Engineer: How does an antibody grip a site where greasy side chains lie among histidines, acidic loop residues and exposed backbone? It has to cover the nonpolar patches without leaving polar groups buried and unpaired. The target is a bacterial CULT domain-containing protein.

Target sequence: MVYRIEVAGAHRHTFANPHGLVFQIGCFSEATGCRGTGPASDDFTWFSGYEWQVGVCARCGIHLGWRFISHRTSFFGLIVDRLRDTSLHPSQQP

Starting antibody Fv: VH: QVQLKESGPGILQPSQTLSLTCSFSGFSLTYIDFGASWIRQPSGKGLEWLAHILYNDKKGYNPSLKSRLKISKDTSNNQVFLKITSVDTADTATYYCVQWESLYWGQGTSVTVSS VL: DIVLTQSPGSLAVSLGQRATISCRASESLLRRGFIMMHWYQQKPGQPPKLLIYRVSKRKSGIPDRFSGSGSRTDFTLTINPVEADDVATYYCQQPNEDSETFGAGTKLEIK

Predicted complex (target, then binder):
Amino acid sequence: MVYRIEVAGAHRHTFANPHGLVFQIGCFSEATGCRGTGPASDDFTWFSGYEWQVGVCARCGIHLGWRFISHRTSFFGLIVDRLRDTSLHPSQQP
Amino acid sequence: QVQLKESGPGILQPSQTLSLTCSFSGFSLTYIDFGASWIRQPSGKGLEWLAHILYNDKKGYNPSLKSRLKISKDTSNNQVFLKITSVDTADTATYYCVQWESLYWGQGTSVTVSS
Amino acid sequence: DIVLTQSPGSLAVSLGQRATISCRASESLLRRGFIMMHWYQQKPGQPPKLLIYRVSKRKSGIPDRFSGSGSRTDFTLTINPVEADDVATYYCQQPNEDSETFGAGTKLEIK
């Protein structure tokens, strides 16, 4: 079960990592079947005020995106193309 | 925390093959944003990119050295490898691996090619 | 192949003055809406230390006297004011998925 949200004015964002790999992500307040793993970091964060950690499929460990964490809340930024490779709940778009 | 460590032979002789290993901890080589580069620096000289490899095994090589370079990875052991064939004294340098996502550099491994 | 031409090769600056280091790319570095140009500081016996990424963004922990600017082919690292701790060699870098390039370096000294 995923719930779409807007963060920094949009649900969908295009970002680059420090080496220029480009990702399209969607923002979700909840994403059943996803979990954050490893340490959180604020290095190169795409969302001001949030640390990030790797987000993986809870069942198979496939990299889906990142979990973003602030002192108030958290959300998942999930790579749009990777959502087709997971067993996410039917409410997920597209 | 992500950690990188280079290892290599230290000293070898001309015509031998230089084998280098970069070992990662705290990160999976299966992550879609994984990339690693090998970069070298002779003492007192500049930085020279050698090769890189991505999670899906896509590779890039420095064109001037391409015929002597082979990059590979072992996903299950979190290691990236570089081989440089037919070394000579010009290959004497400190060799670094660099993770793409974090731009974190290892401490480097010194390699000396001497007769 | 993208060539990065760094100038000057060496620079002597008095404490408190401004140092300006140039990096010129042989072609535009704009790729898919992003420009990847990084600046590193390197002191003897150490790996390079990231100062500025994506042209103008300071890495966490880097003092604001370091700044970067530029566009497409012409890039500048500025150190103002120069302090004694800034004695080092500075490199520009362009990464991309086909190849990666470094400038030849600029050695900064205090006169």
């Amino acid at each position: 079960m995923v719930y779409r949200i807007e963060v920094a004015g949009a649900h969908r964002h295009t970002f680059a990592n420090p080496h220029g790999l480009v990702f399209q992500i969607g923002c979700f307040s909840e994403a059943t079947g996803c979990r954050g793993t490893g340490p959180a970091s604020d290095d190169f964060t795409w969302f001001s005020g949030y640390e990030w950690q790797v987000g993986v499929c809870a069942r198979c460990g496939i990299h889906l995106g990142w979990r973003f964490i602030s002192h108030r809340t958290s959300f998942f930024g999930l790579i749009v193309d990777r959502l087709r490779d997971t067993s996410l709940h039917p409410s997920q778009q597209p | 925390q992500v950690q990188l460590k280079e290892s290599g032979p230290g000293i070898l002789q001309p015509s031998q093959t230089l084998s280098l290993t970069c070992s990662f901890s705290g990160f999976s080589l299966t992550y879609i944003d994984f990339g690693a580069s090998w970069i070298r620096q002779p003492s007192g000289k500049g930085l020279e990119w050698l090769a890189h490899i991505l999670y899906n095994d896509k590779k890039g090589y420095n064109p001037s050295l391409k015929s002597r370079l082979k990059i590979s990875k072992d996903t299950s052991n979190n290691q990236v490898f570089l081989k440089i064939t037919s070394v000579d004294t010009a290959d004497t340098a400190t060799y670094y691996c660099v993770q793409w996502e974090s731009l974190y550099w290892g401490q480097g491994t010194s390699v000396t090619v001497s007769s | 192949d993208i060539v990065l031409t760094q100038s000057p090769g060496s620079l002597a600056v008095s404490l408190g003055q401004r140092a300006t280091i140039s990096c010129r790319a042989s072609e535009s570095l704009l790729r898919r809406g992003f420009i990847m140009m990084h600046w590193y500081q390197q002191k003897p016996g150490q790996p390079p230390k990231l100062l500025i990424y994506r042209v103008s963004k300071r890495k966490s922990g880097i003092p604001d006297r370091f700044s970067g600017s530029g566009s497409r082919t012409d890039f500048t690292l500025t150190i103002n004011p120069v302090e004694a701790d800034d004695v080092a060699t500075y490199y520009c870098q362009q990464p991309n998925e086909d190849s990666e390039t470094f400038g030849a370096g600029t050695k900064l000294e205090i006169k």

Analyst: Every structure and binding effect here is a computer prediction, not a measurement. H: and L: mark the antibody's heavy and light chains, target residues have no prefix, and numbering is sequential along each chain.

Engineer: L:His38 hydrogen-bonds to the backbone of Pro18. What does L:His38→Trp do?

Analyst: It is predicted to be very damaging, and no reliable binding arrangement emerges. The larger ring probably cannot fit against this target loop and preserve the bond.

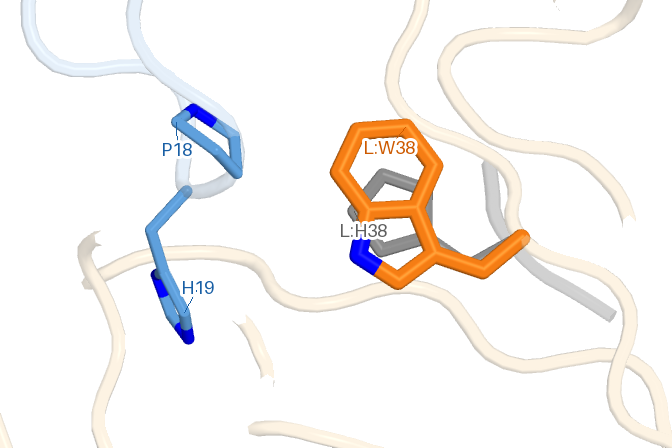
L:His38→Trp near Pro18 and His19, with the old side chain gray, the new one orange and target residues blue. These views use one predicted model apiece and draw its polar contacts as dashes; only those that persist from model to model count as bonds in the text.

Engineer: And H:Asp33→Glu, in CDR-H1, where the aspartate rests against Phe23 and Trp66?

Analyst: The modelled interaction gets much weaker, leaving the antibody's placement uncertain. The charge is unchanged, so the extra length is the likely problem.

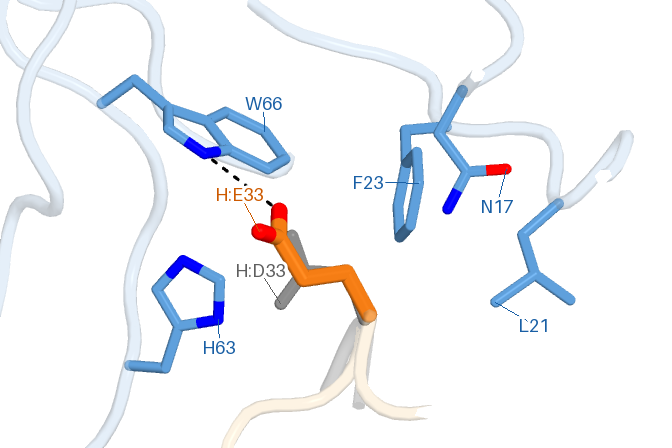
H:Asp33→Glu with Phe23, His63 and Trp66.

Engineer: Nearby, H:Tyr31 covers Val54, Val56 and His63. How does H:Tyr31→His fare?

Analyst: It is expected to hurt. Its contacts cannot be assigned with confidence, but a smaller, more polar ring plausibly suits the valines less well.

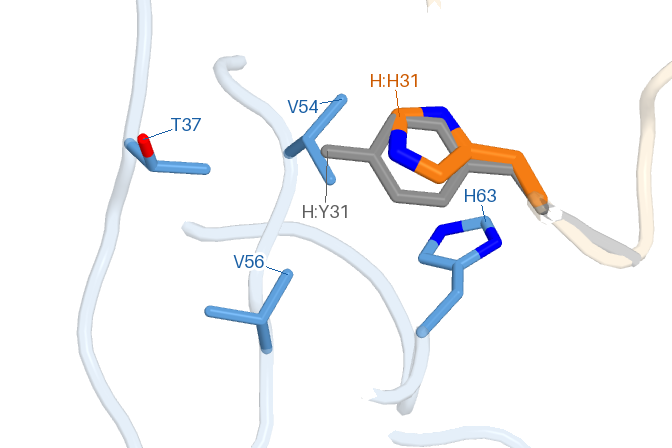
H:Tyr31→His beside Val54, Val56 and His63.

Engineer: What about L:Ser60→Ile, in CDR-L2, where the serine only grazes Asp43?

Analyst: Predicted binding is essentially unchanged. Isoleucine meets Asp42 and L:Lys59 settles against Asp43, but a hydrocarbon probably gains little beside acidic residues. The serine stays.

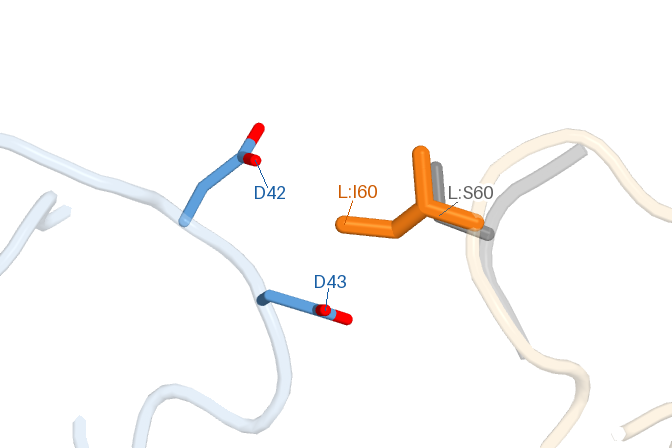
L:Ser60→Ile beside Asp42 and Asp43.

Engineer: Take H:Tyr31→Ser + L:Phe34→Trp. The tyrosine sits on its valine patch, and the phenylalanine spans Thr14, Phe15, Ala16 and Val22.

Analyst: This mutant is predicted to bind far more weakly, with no dependable model of the complex. Uncovering one strand patch or crowding the other could each be responsible.

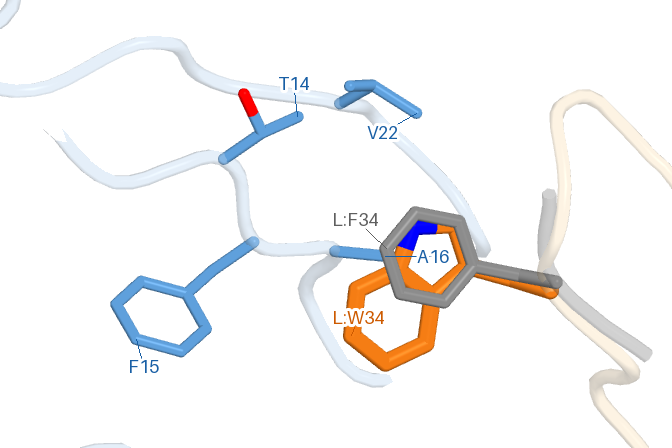
L:Phe34→Trp with Thr14, Phe15, Ala16 and Val22.

Engineer: H:Ile32 touches Phe23, His63 and Arg82, and its backbone hydrogen-bonds to His63. What happens with H:Ile32→Ala?

Analyst: It is predicted to be tolerated, without gain, so it is not kept. Alanine retains only the His63 contact and bond, suggesting that the backbone matters more than isoleucine's bulk.

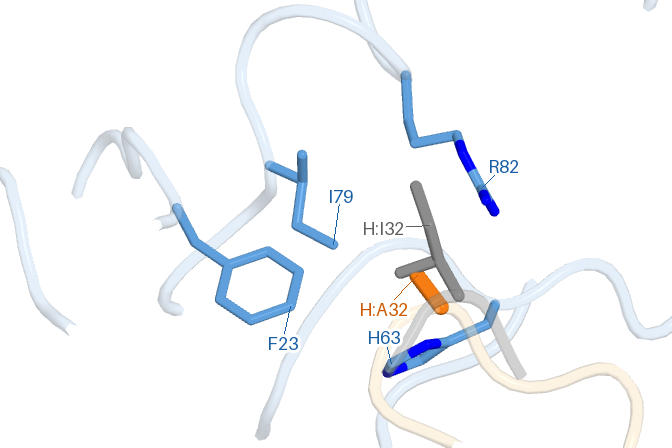
H:Ile32→Ala among Phe23, His63, Ile79 and Arg82.

Engineer: In CDR-L3, L:Glu100 lies against His19 and hydrogen-bonds to it. What of L:Glu100→Arg?

Analyst: The charge reversal is predicted to boost binding, and this mutant becomes the baseline. Arginine makes no lasting target contact, so the contacts do not explain the gain.

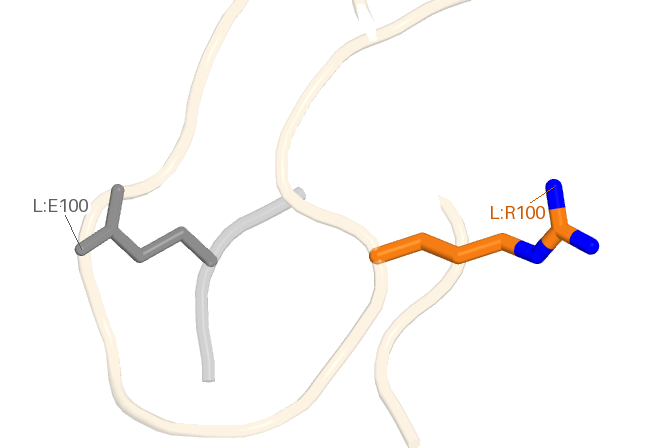
L:Glu100→Arg, with the previous antibody overlaid on the new pose.

Engineer: Consider H:Phe27→Tyr + H:Ser102→Arg. The phenylalanine has no stable target partner, and the serine, in CDR-H3, just brushes Phe44.

Analyst: The modelled interaction gets stronger, and both mutations join the baseline. H:Tyr27 reaches Val54, while H:Arg102 hydrogen-bonds to Ser41 and lies against Trp52. H:Tyr31 also gains contact with Val56, and H:Leu103 with His19. Arginine's reach and positive charge may suit this aromatic, acidic region, though neither mutation is tested alone.

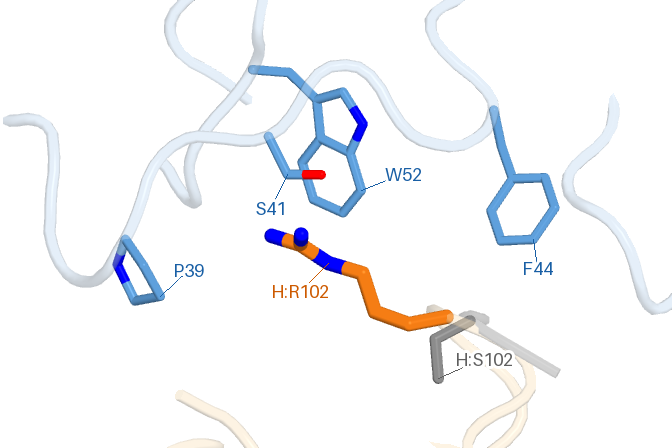
H:Ser102→Arg with Pro39, Ser41, Phe44 and Trp52.

Engineer: How about H:Leu103→Ile + L:Ser60→Thr + L:Pro95→Gln? The leucine touches Pro18, His19 and Phe44, the serine skims Asp42 and Asp43, and the proline rests on His19.

Analyst: Together they are predicted to diminish binding. Threonine hydrogen-bonds to both aspartates, glutamine bonds to the backbone of Pro18 and His19, and H:Leu54 reaches His19. However, H:Ile103 lacks the His19 contact, H:Tyr27 leaves Val54, H:Trp100 leaves Leu21, and H:Arg102 loses its Ser41 bond. New hydrogen bonds must repay the cost of shedding water, and these may not offset the losses.

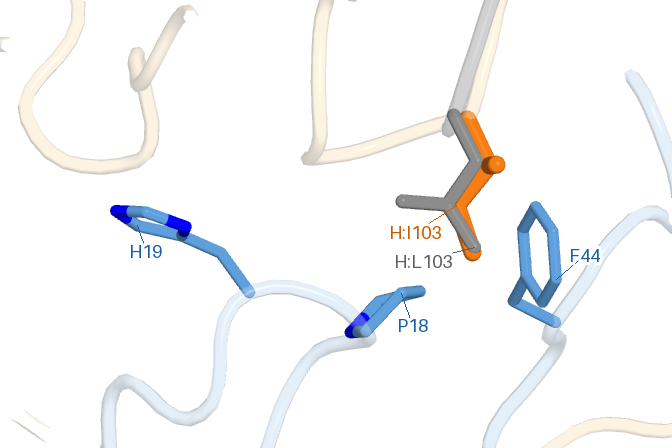
H:Leu103→Ile beside Pro18, His19 and Phe44.

Engineer: L:Phe34 now contacts Phe15, Ala16 and Val22. What does L:Phe34→Tyr change?

Analyst: It is expected to be neutral, so phenylalanine stays. Tyrosine bonds to the Thr14 backbone but gives up Val22. Elsewhere, L:Tyr53 gains a bond to the Phe44 backbone while H:Arg102 loses Ser41, among other shifts that seem to cancel out.

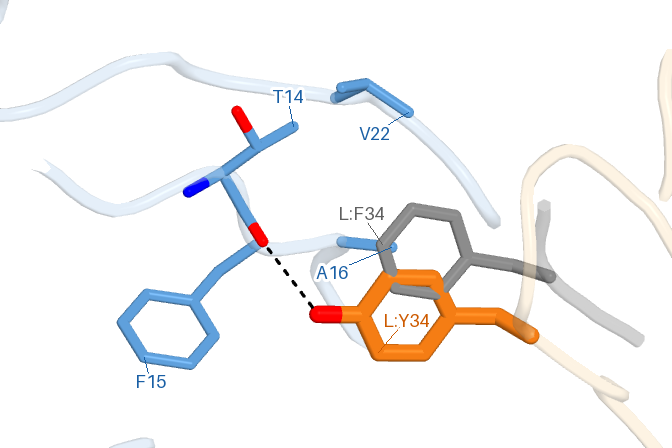
L:Phe34→Tyr with Thr14, Phe15, Ala16 and Val22.

Engineer: And L:Tyr53→Leu + L:Pro95→Arg, where the framework tyrosine leans on Phe44 and the proline on His19?

Analyst: The pair is expected to hurt badly, and no trustworthy bound structure results. Lost aromatic packing or a long cation crowding His19 could be the cause.

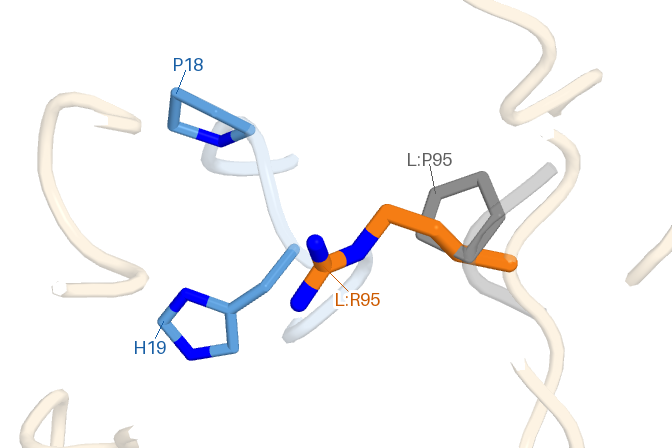
L:Pro95→Arg near Pro18 and His19.

Engineer: What if only that partner of Phe44 changes, through L:Tyr53→Arg?

Analyst: Predicted binding falls sharply, again without a settled placement. Phe44 seems to prefer an aromatic neighbour here, which would also fit the leucine-containing mutant.

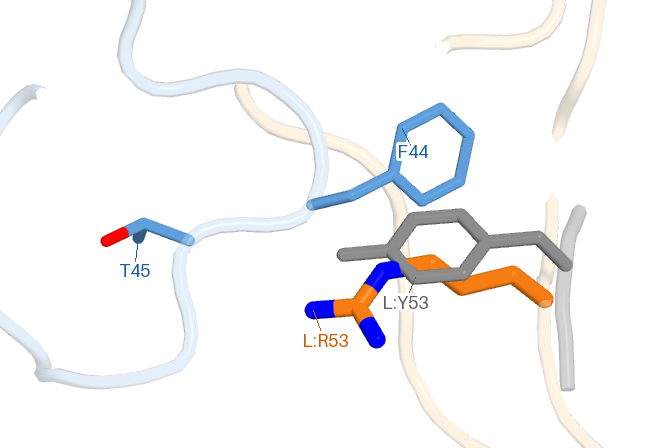
L:Tyr53→Arg beside Phe44 and Thr45.

Engineer: Take H:Tyr27→Phe + H:Ile32→Pro. The tyrosine touches Val54, while the isoleucine now meets Phe23, Ile79 and Arg82 and keeps its backbone bond to His63.

Analyst: This mutant is predicted to bind more weakly. H:Phe27 leaves Val54, and proline touches His63 without the bond. L:Phe34 gains Thr14, but H:Tyr31 loses Val56 and His63, and H:Asp33 loses Phe23. Proline is rigid and lacks an amide hydrogen, so it may distort CDR-H1, although its effect is not isolated.

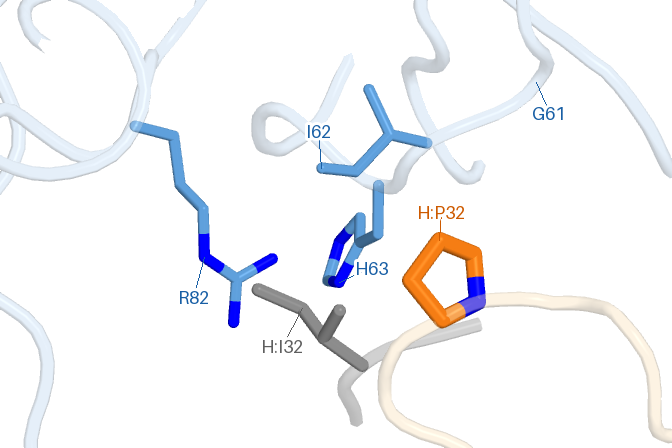
H:Ile32→Pro near Gly61, His63 and Arg82, with the previous antibody overlaid on the new pose.

Engineer: L:Arg32 makes only glancing contact with Gly20 and Val22. What about L:Arg32→Gln?

Analyst: The modelled interaction stays about level, and the baseline stands. Glutamine rests on Val22, so the charge appears dispensable.

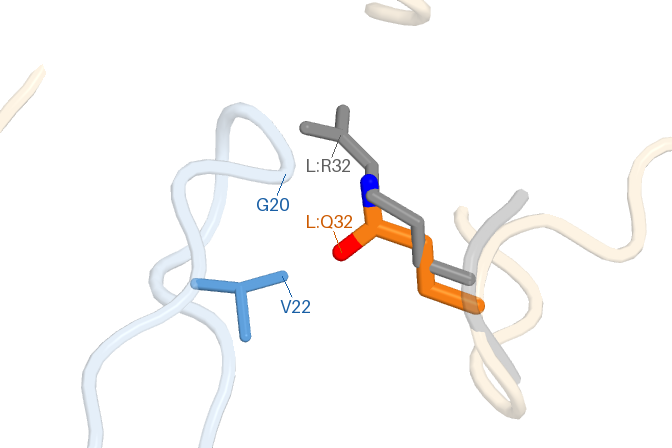
L:Arg32→Gln beside Gly20 and Val22.

Engineer: How does H:Tyr27→Gln + H:Tyr31→Asn + H:Arg102→Leu fare? Both tyrosines touch the valine patch, and the arginine engages Ser41 and Trp52.

Analyst: It is predicted to be severely damaging, with no credible docking. Polar amides replace rings on a greasy surface, and leucine's side chain cannot bond to Ser41. Any of these could contribute.

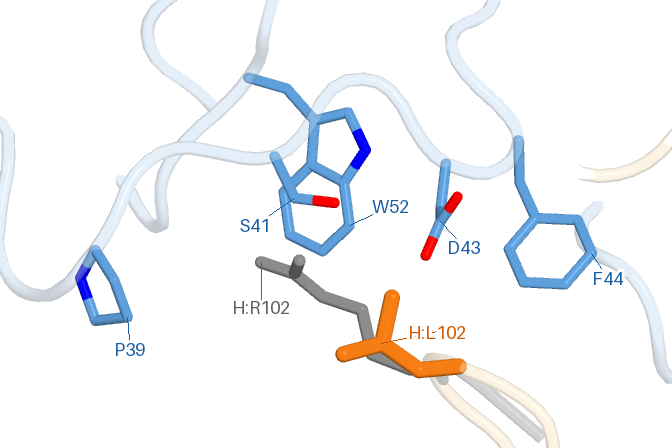
H:Arg102→Leu with Ser41, Phe44 and Trp52.

Engineer: Consider H:Tyr31→Phe + L:Phe34→Trp + L:Met36→Ala. The tyrosine covers Val54, Val56 and His63; the phenylalanine Phe15, Ala16 and Val22; and the methionine Ala16 and Gly20.

Analyst: The modelled interaction gets far weaker. H:Phe31 keeps the tyrosine's partners, but tryptophan retains only Ala16, and alanine scarcely reaches Pro18. Among other shifts, H:Glu101 gains Trp52, while H:Arg102 loses its Ser41 bond and L:His38 its packing against Pro18. Poorer CDR-L1 fit is a plausible cause, though no single mutation can be blamed.

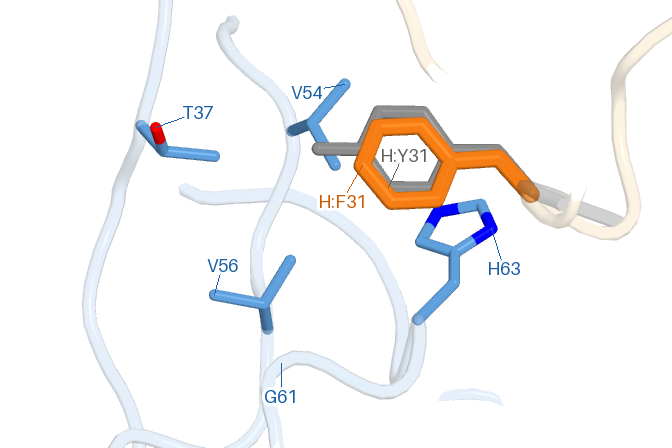
H:Tyr31→Phe beside Val54, Val56 and His63.

Engineer: What about H:Tyr27→Phe + H:Ile32→Phe + L:Arg100→Glu? The tyrosine touches Val54, the isoleucine meets Phe23, Ile79 and Arg82 while its backbone bonds to His63, and the arginine hardly reaches His19.

Analyst: The combination is predicted to be advantageous and becomes the baseline. H:Phe32 keeps the backbone bond and lies against His63 and Arg82, while L:Glu100 regains its His19 bond. L:Met36 gains Pro18 and L:Glu97 gains Leu21, though H:Phe27 leaves Val54 and H:Leu103 leaves His19. An aromatic ring can pair well with histidine and arginine, but the restored glutamate may also contribute.

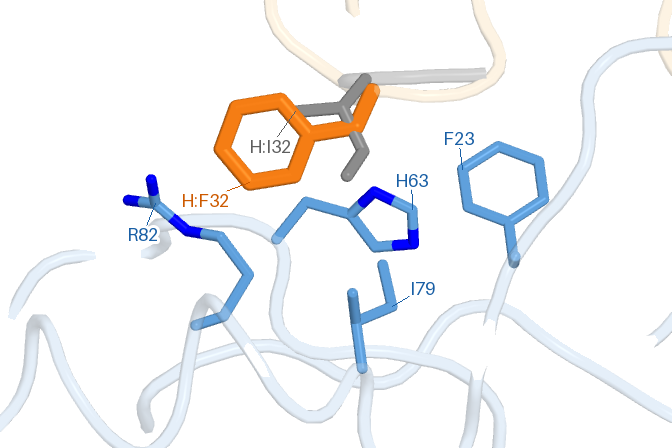
H:Ile32→Phe among Phe23, His63, Ile79 and Arg82.

Engineer: Which design comes out best overall?

Analyst: That one. With two earlier mutations reversed, it differs from the start only by H:Ile32→Phe + H:Ser102→Arg. It is predicted to bind much more tightly than the start, with moderate confidence in the modelled interface.

Final sequence: VH: QVQLKESGPGILQPSQTLSLTCSFSGFSLTYFDFGASWIRQPSGKGLEWLAHILYNDKKGYNPSLKSRLKISKDTSNNQVFLKITSVDTADTATYYCVQWERLYWGQGTSVTVSS VL: DIVLTQSPGSLAVSLGQRATISCRASESLLRRGFIMMHWYQQKPGQPPKLLIYRVSKRKSGIPDRFSGSGSRTDFTLTINPVEADDVATYYCQQPNEDSETFGAGTKLEIK

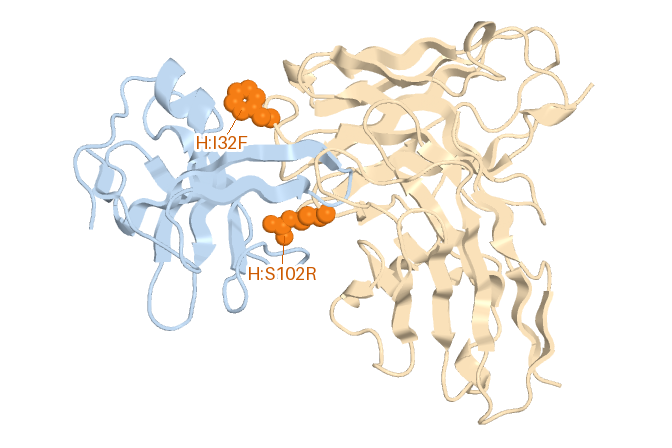
The final complex, with the target pale blue, the antibody pale orange and side chains that differ from the start as orange spheres.

Engineer: So what does this target want from a binder?

Analyst: The predictions favor aromatic cover for its nonpolar patches: H:Tyr31 on Val54 and Val56, L:Phe34 around Phe15 and Val22, and L:Tyr53 on Phe44. The loop carrying Pro18 and His19 takes hydrogen bonds from L:His38, H:Trp100 and L:Glu100, though the glutamate is replaceable, and packing from L:Pro95, L:Met36 and H:Leu103. The best design also has short H:Asp33 against Phe23 and Trp66, L:Lys59 paired with Asp43, long, cationic H:Arg102 reaching Ser41, Trp52 and the Pro39 backbone, and aromatic H:Phe32 with its backbone bond to His63 intact.

They argue against enlarging L:His38 or H:Asp33, putting a smaller polar residue in place of H:Tyr31, or removing the ring of L:Tyr53. Proline in place of H:Phe32 and tryptophan in place of L:Phe34 are suspect, though only from combined mutations. Extra hydrogen bonds bring no predicted benefit here when existing contacts are lost along the way.